Design review of a minibinder against bacterial NADH-quinone oxidoreductase subunit C

Target sequence: MMKEDRLLNLKSKLSTFDAEFTEVNGSPAVYIDKSRIIEACRVLKEDESLKFVSLVDSVSVDRFTKKDRYEMIYNLVSIEFNERIFVKIRLDSQKPEMESLCSVWESANWYEREAYDMIGINFINHPDLRRMYMPEYFEYHPLRKDFPLMGIPDSLPLPNK

Starting binder, 66 residues: GETVDVEDNGFRYRITREKARAADGSEEVNVYLVEIVDPDGDPEYVVILVQPSHEAALEKVKRLFQ

A model of the two together, with the target as the first chain:
């Protein structure tokens, strides 16, 4: 849980990125536009008052929306300040892609390959972006927008709307 | 795949295990498809991740969603 003065400092350091702040599990979360993500992440990692030096976890999300359907979430930790934040990036429904964060945190490598393999998000300048798994049920990237709507009756419930 | 339904803090989760093979054919892994409905009931979100168990998959999703 980040103290208020620390949160205000974080908001100040990200003020030029039009960052939208929210909360996940009591920790700050921030939406940053994909066009600004590398610059913003370098501030998060390198600023002397922030030092989010560790990317410790990430997931990709299918939001089932017509616009901005896909999202990446990165969990960042500052060891020096014992702080956690989430960085969220919404991605295009038709062509979900963003710059790879591997240039900022090497640990992004595996999570981005997982997202590519499972959901089909492309990561520009990723050093080794290729399929990791060949599951029988994932030949069609099962989270493509057309697949979940028709659903496999026993595996995925259709949304109510 | 084996499916588990969990309700926690107003969120509903359905976690289905699927099997996959490493691209080089060396091993079989478990892939978890997690369907999430938030307290407002709409929209439904889906996350797919490699985890050792239904419980591990759920805990990772809870950390990043709630």
């Amino acid at each position: 849980m980040m103290k208020e003065d620390r949160l205000l400092n974080l908001k100040s350091k990200l003020s030029t990125f039009d960052a939208e702040f929210t909360e996940v599990n009591g920790s700050p979360a921030v939406y940053i536009d994909k066009s600004r993500i590398i610059e913003a992440c370098r501030v998060l990692k390198e600023d002397e008052s922030l030092k989010f030096v560790s990317l410790v976890d990430s997931v990709s999300v299918d939001r089932f929306t017509k616009k901005d359907r896909y999202e990446m979430i990165y969990n960042l930790v500052s060891i020096e300040f014992n702080e956690r934040i989430f960085v969220k990036i919404r991605l295009d429904s038709q062509k979900p892609e963003m710059e790879s964060l591997c240039s900022v945190w090497e640990s992004a490598n595996w999570y981005e390959r997982e997202a590519y393999d499972m959901i089909g998000i492309n990561f520009i300048n990723h050093p080794d972006l290729r399929r990791m798994y060949m599951p029988e049920y994932f030949e069609y990237h099962p989270l493509r927008k057309d697949f979940p709507l028709m659903g496999i009756p026993d595996s995925l419930p259709l949304p109510n709307k | 795949g084996e499916t588990v339904d969990v309700e926690d803090n107003g969120f509903r989760y359905r976690i289905t295990r699927e099997k996959a093979r490493a691209a080089d054919g060396s091993e079989e892994v478990n892939v978890y498809l997690v369907e999430i409905v938030d307290p407002d009931g709409d929209p439904e979100y889906v996350v797919i991740l490699v985890q050792p168990s239904h419980e591990a998959a759920l805990e990772k999703v809870k950390r990043l969603f709630q």

The site on subunit C includes a strand from Asp57 to Asp62, a helix bearing Glu114 and Met118, and a stretch from Met132 to Phe138. The binder sets its fourth strand and its helix against the target strand, and pairs its second strand and the adjoining loop with target Met132 and Met134. All structures and binding outcomes here are computed predictions, not measurements. Each mutant is built on the best design so far, the incumbent, and compared with it.

The first mutant combines E18F, A22F and E44S. Binder Glu18 rests on target Phe138, while Ala22 and Glu44 only graze the surface. Once these mutations are introduced, predicted binding weakens. The new Phe18 meets target Ile152 and Phe22 reaches target Trp110, Met132 and Tyr133, but the pose shifts and binder Lys60 loses its hydrogen bond to the target Ser58 backbone. The added bulk may unseat the binder.

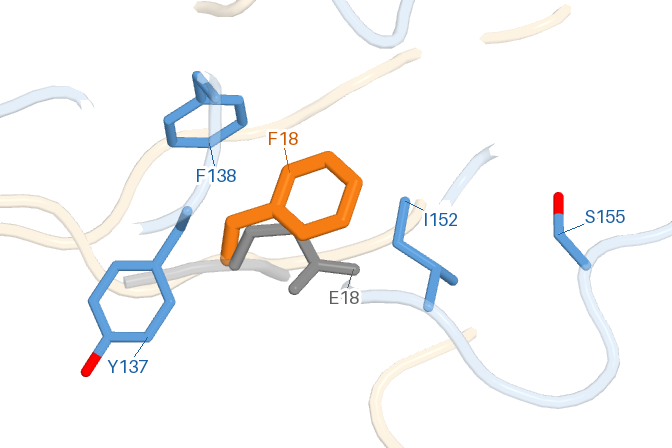
E18F, with the old side chain gray, the new one orange, and target Tyr137, Phe138 and Ile152 blue. Here and below, any dashes link polar atoms that lie close in one sampled model; the text follows the consensus of the predictions, so the two can differ.

E44Y and I48L alter the fourth strand, where Glu44 skims target Asp62 to Phe64 and Ile48 lies against target Met118 and Leu143. If tested, this mutant should come out ahead, and it becomes the incumbent. Tyr44 settles on target Val61 and Arg63, Leu48 makes little contact, and in the shifted pose binder Tyr45 pairs its backbone with target Asp62. Replacing an acid near Asp62 with a ring plausibly helps, though neither mutation is isolated.

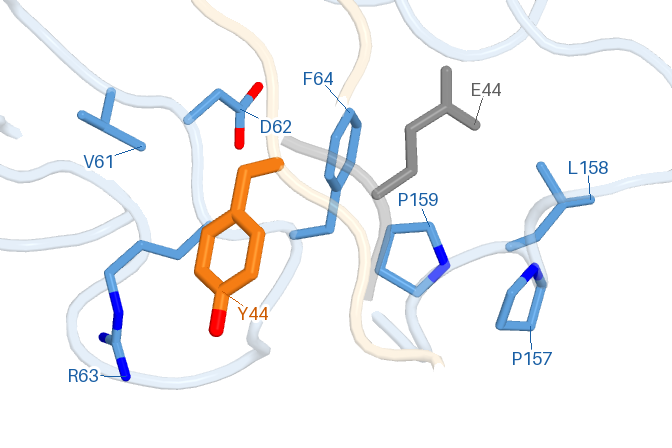
E44Y beside target Val61, Asp62, Arg63 and Phe64.

Next come R21Y, A23K and N30D. Binder Arg21 and Ala23 make backbone hydrogen bonds to target Met134 and Met132, and Asn30 has no lasting contact. The predicted effect on binding is neutral, so the incumbent stays. The pose moves but both bonds survive, probably because backbone pairing tolerates different side chains.

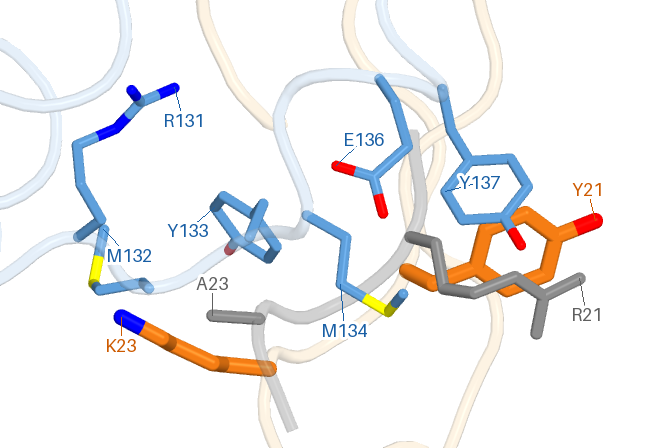
A23K and R21Y along target Met132, Met134 and Glu136.

R21Y and A23K return with P43K, which replaces a fourth-strand proline lying on target Phe64. The affinity forecast is a decline from the incumbent. Lys43 keeps that contact and extends along target Leu156 to Pro159, so the contacts do not explain the loss. Since the other two mutations were just tolerated, suspicion falls on P43K.

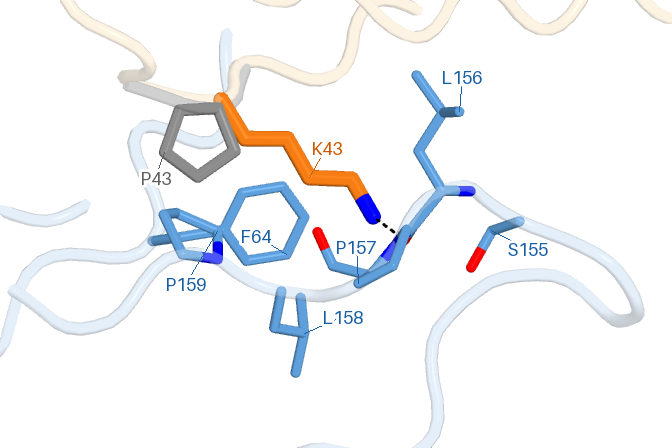
P43K near target Phe64 and Leu156 to Pro159.

P43Q alone replaces the same proline on target Phe64. With it, the binder is predicted to bind more weakly. Gln43 touches target Leu158 instead, suggesting that the proline's fit or rigidity is useful in this pose.

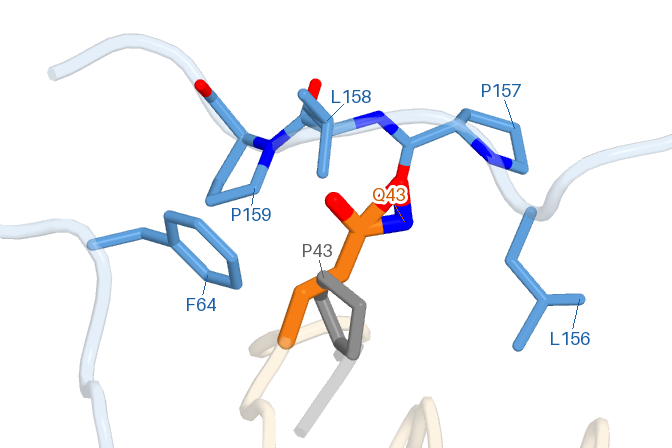
P43Q near target Phe64 and Leu158.

K60H changes a lysine in the binder helix that lies across target Asp57 and Val59 and forms a salt bridge with the aspartate. In a test, it should fall behind the incumbent. His60 touches only Asp57, without the bridge, and the pose shifts. A shorter, mostly neutral side chain probably lacks the reach and charge this spot favors.

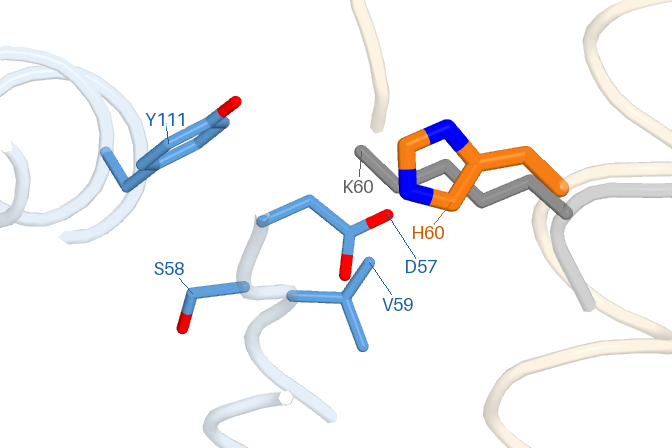
K60H beside target Asp57, Ser58 and Val59.

A23Y, Y45I and V46M come together. Binder Ala23 pairs with target Met132, Tyr45 contacts target Asp62 and Phe64, and Val46 covers target Val59 and Val61. The computed effect on binding is negative. Tyr23 and Ile45 gain neighbors and Met46 keeps the valines, but binder Phe65 leaves target Val61. Crowding by the longer methionine is one possible cause.

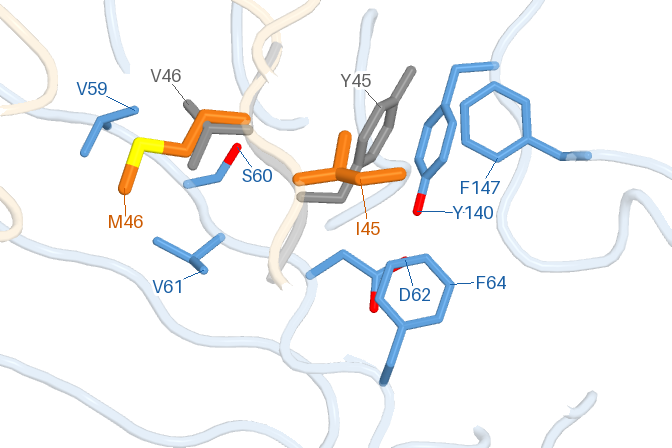
Y45I and V46M with target Val59, Val61, Phe64 and Tyr140.

L64F enlarges a binder helix residue that sits on target Val59 and Phe86. Predicted affinity improves, and the mutation is carried forward. With a shift in pose, the ring keeps both partners and adds target Asp57, Ser58, Ile73 and Asn75. It likely fills a patch of the sheet that leucine only partly covers.

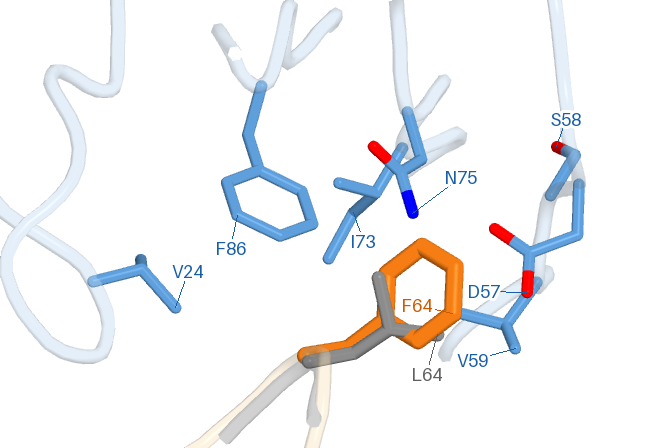
L64F against target Val59, Ile73, Asn75 and Phe86.

A23V changes the loop alanine that touches target Met132 and bonds to its backbone. Once valine is in place, the modelled binding is tighter, giving a new incumbent. Val23 keeps the bond and contacts target Arg131 through Met134. A compact, branched side chain probably adds packing while suiting the extended backbone.

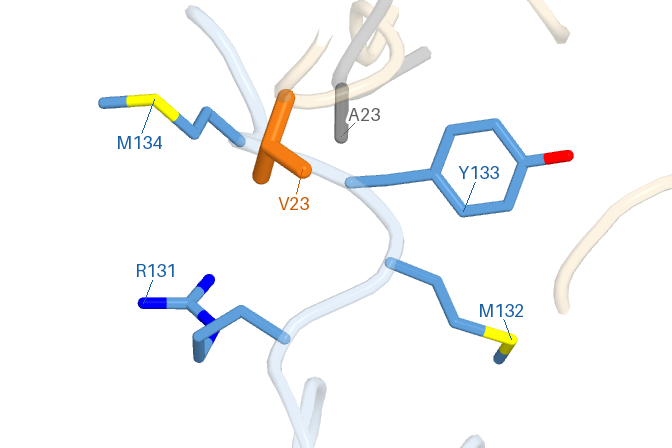
A23V along target Arg131 to Met134.

P43Q is tried on this newer background, where binder Pro43 again touches target Phe64. It should test level with the incumbent, and it is not kept. This time Gln43 retains the contact, which may be why the earlier penalty disappears.

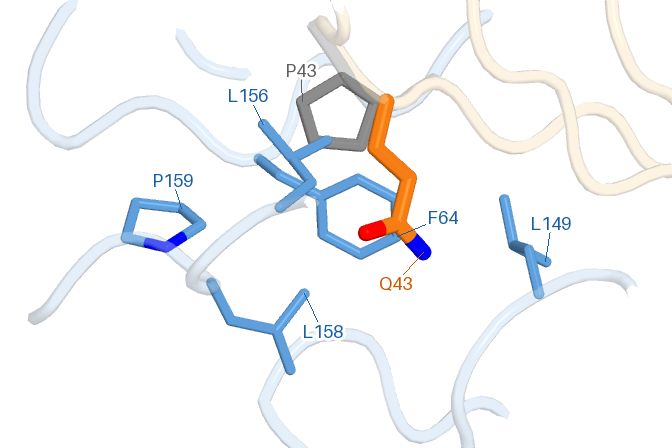
P43Q near target Phe64, Leu149 and Leu158.

E27P, E35Y and L48R follow. Binder Glu27 hydrogen-bonds to target Tyr133, Glu35 touches target Leu149, and Leu48 brushes target Val59 and Glu114. The predicted effect on binding is strongly negative. The binder docks differently, with Pro27 on target Pro135, Tyr35 out of contact, and Arg48 bonding to the target backbone around Arg144. A long, charged side chain may not fit the original site, though the proline could also disturb the third strand.

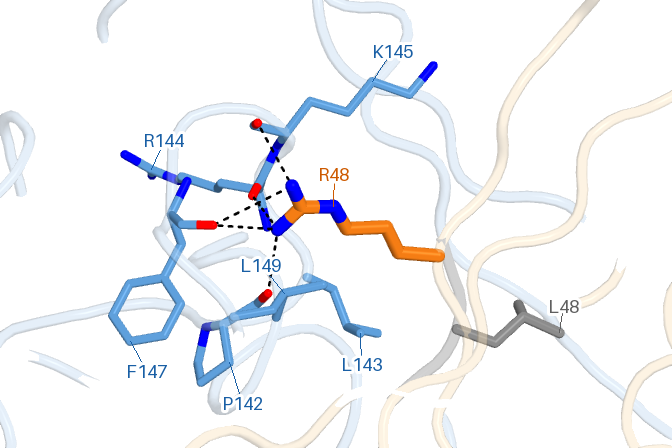
L48R near target Leu143, Arg144 and Lys145, with the old binder laid onto the new pose.

P43E, Y45L and V47P all fall in the fourth strand. Pro43 and Tyr45 contact target Phe64, and Val47 meets target Met118. Expected affinity rises, and all three join the incumbent. Glu43 makes only glancing contacts, Leu45 keeps target Phe64 and the backbone bond to target Asp62, and Pro47 reaches target Ile119 as well as Met118. Better nonpolar packing on that helix is plausible, but no single mutation can take the credit.

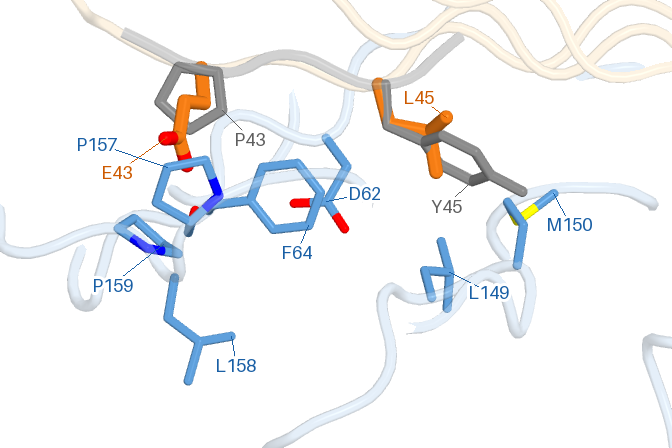
Y45L and P43E near target Asp62, Phe64 and Leu158.

V23K and F64I replace the valine along target Arg131 to Met134 and the ring over target Val59 and Phe86. Together they yield a binder predicted to be weaker. Lys23 keeps only the backbone bond, and Ile64 touches only target Val59 and Ile73. Lost packing at either position could be responsible.

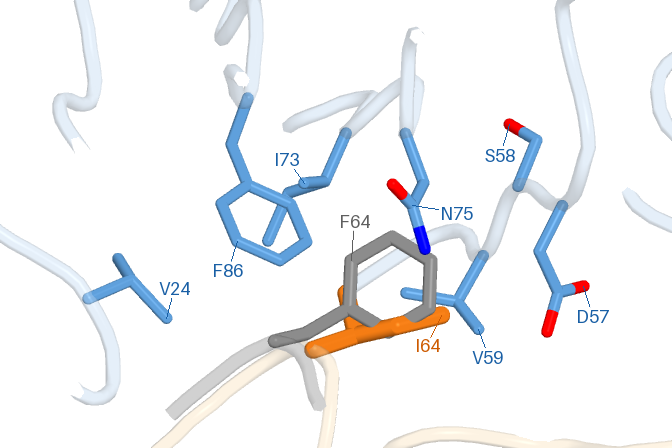
F64I against target Val59, Ile73, Asn75 and Phe86.

R14G, V46Y and P47H are next. Binder Arg14 has no stable partner, Val46 covers target Val59 and Val61, and Pro47 covers target Met118 and Ile119. If tested, the mutant should trail the incumbent by a wide margin. Both new rings keep those partners, but binder Phe65 loses target Val61, and binder Lys60 trades its bond to target Ser58 for a salt bridge with Asp57. The rings may crowd the interface, and glycine may loosen the binder's sheet.

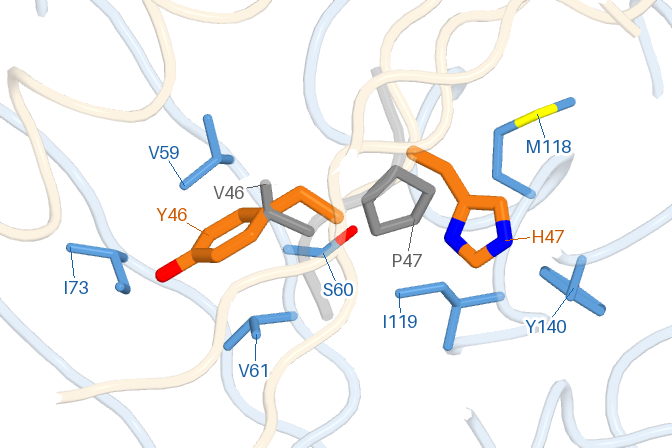
P47H and V46Y with target Val59, Val61, Met118 and Ile119.

T16L, K19F and L48Y replace a threonine with no steady contact, a lysine paired with the target Glu136 backbone, and the leucine grazing target Val59 and Glu114. The modelled effect on binding is negative. Phe19 loses the pairing, and Tyr48 lodges against target Glu114, Met118 and Tyr133 in a shifted pose. Binder Leu49 loses target Trp110 and its backbone bond to Glu114, and binder Val46 loses target Val61, so the tyrosine may displace its neighbors.

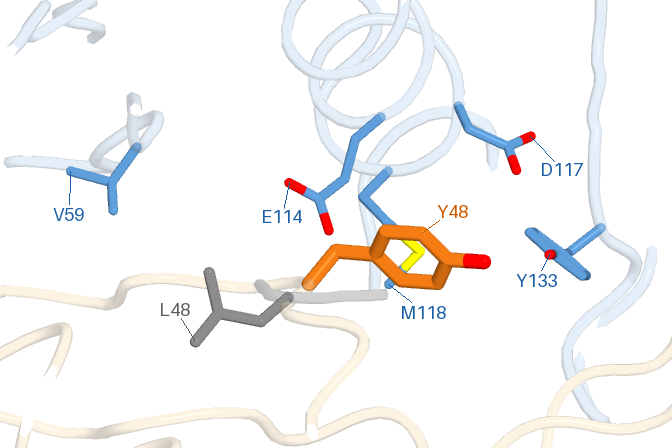
L48Y among target Glu114, Met118 and Tyr133.

L48H changes only that lightly engaged leucine. The affinity prediction is a decline from the incumbent. His48 contacts target Met118 and Tyr140, while binder Val46 and Leu49 suffer the same losses as before. This supports the idea that a ring here gains contacts at its neighbors' expense.

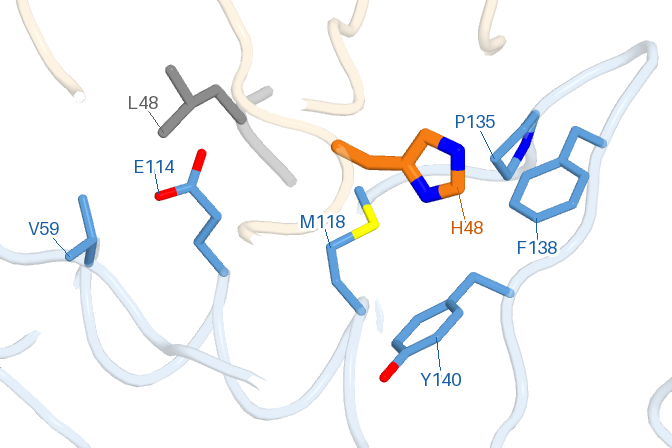
L48H near target Glu114, Met118 and Tyr140.

V23K, Y44A and L48I alter the valine on target Arg131 to Met134, the tyrosine on target Val61 and Arg63, and the leucine near target Glu114. Once they are introduced, predicted binding is far weaker. No reliable docking emerges, so contacts cannot explain the result, although removing two packing side chains at once is a reasonable suspect.

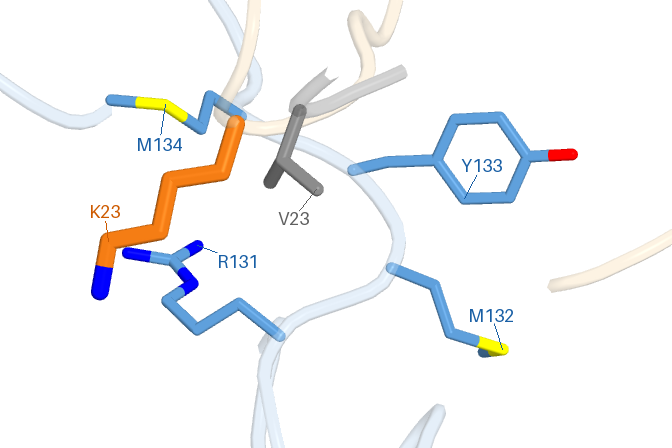
V23K by target Arg131 to Met134, with the mutant laid onto the earlier design's pose.

The best design carries A23V, P43E, E44Y, Y45L, V47P, I48L and L64F. Its interface is confidently modelled, and it is predicted to bind far better than the start.

Final sequence: GETVDVEDNGFRYRITREKARAVDGSEEVNVYLVEIVDPDGDEYLVPLLVQPSHEAALEKVKRFFQ

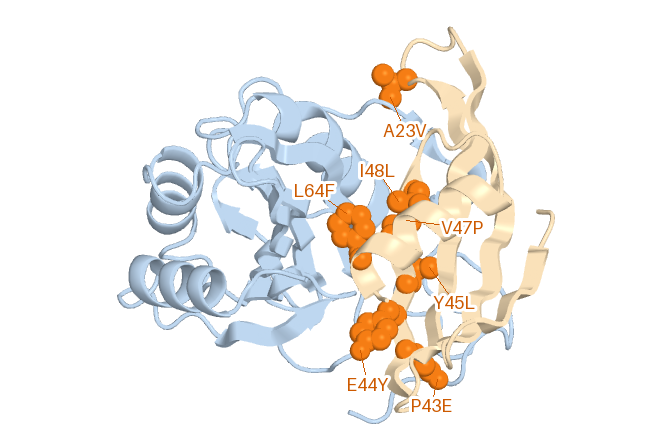
The final complex, with the target pale blue, the binder pale orange and the changed side chains as orange spheres.

The predictions favor backbone pairing with target Asp62, Met132, Met134 and Glu136, supported by nonpolar side chains of the right size. The clearest preferences are for phenylalanine at binder position 64, over target Val59, Ile73 and Phe86; valine at binder position 23; and a long, positive side chain at binder position 60, beside target Asp57. On the binder's fourth strand, Tyr44, Leu45, Val46, Pro47 and Leu49 carry the packing, though the evidence comes from combined mutations and modelled contacts. Binder position 48 does best as an unobtrusive leucine, and tolerance at 43 depends on the background. The predictions argue against rings at binder position 48 and, less directly, against arginine there, aromatics at 46 and 47, or trimming 44 and 64. Extra contacts are not favored when they dislodge existing ones.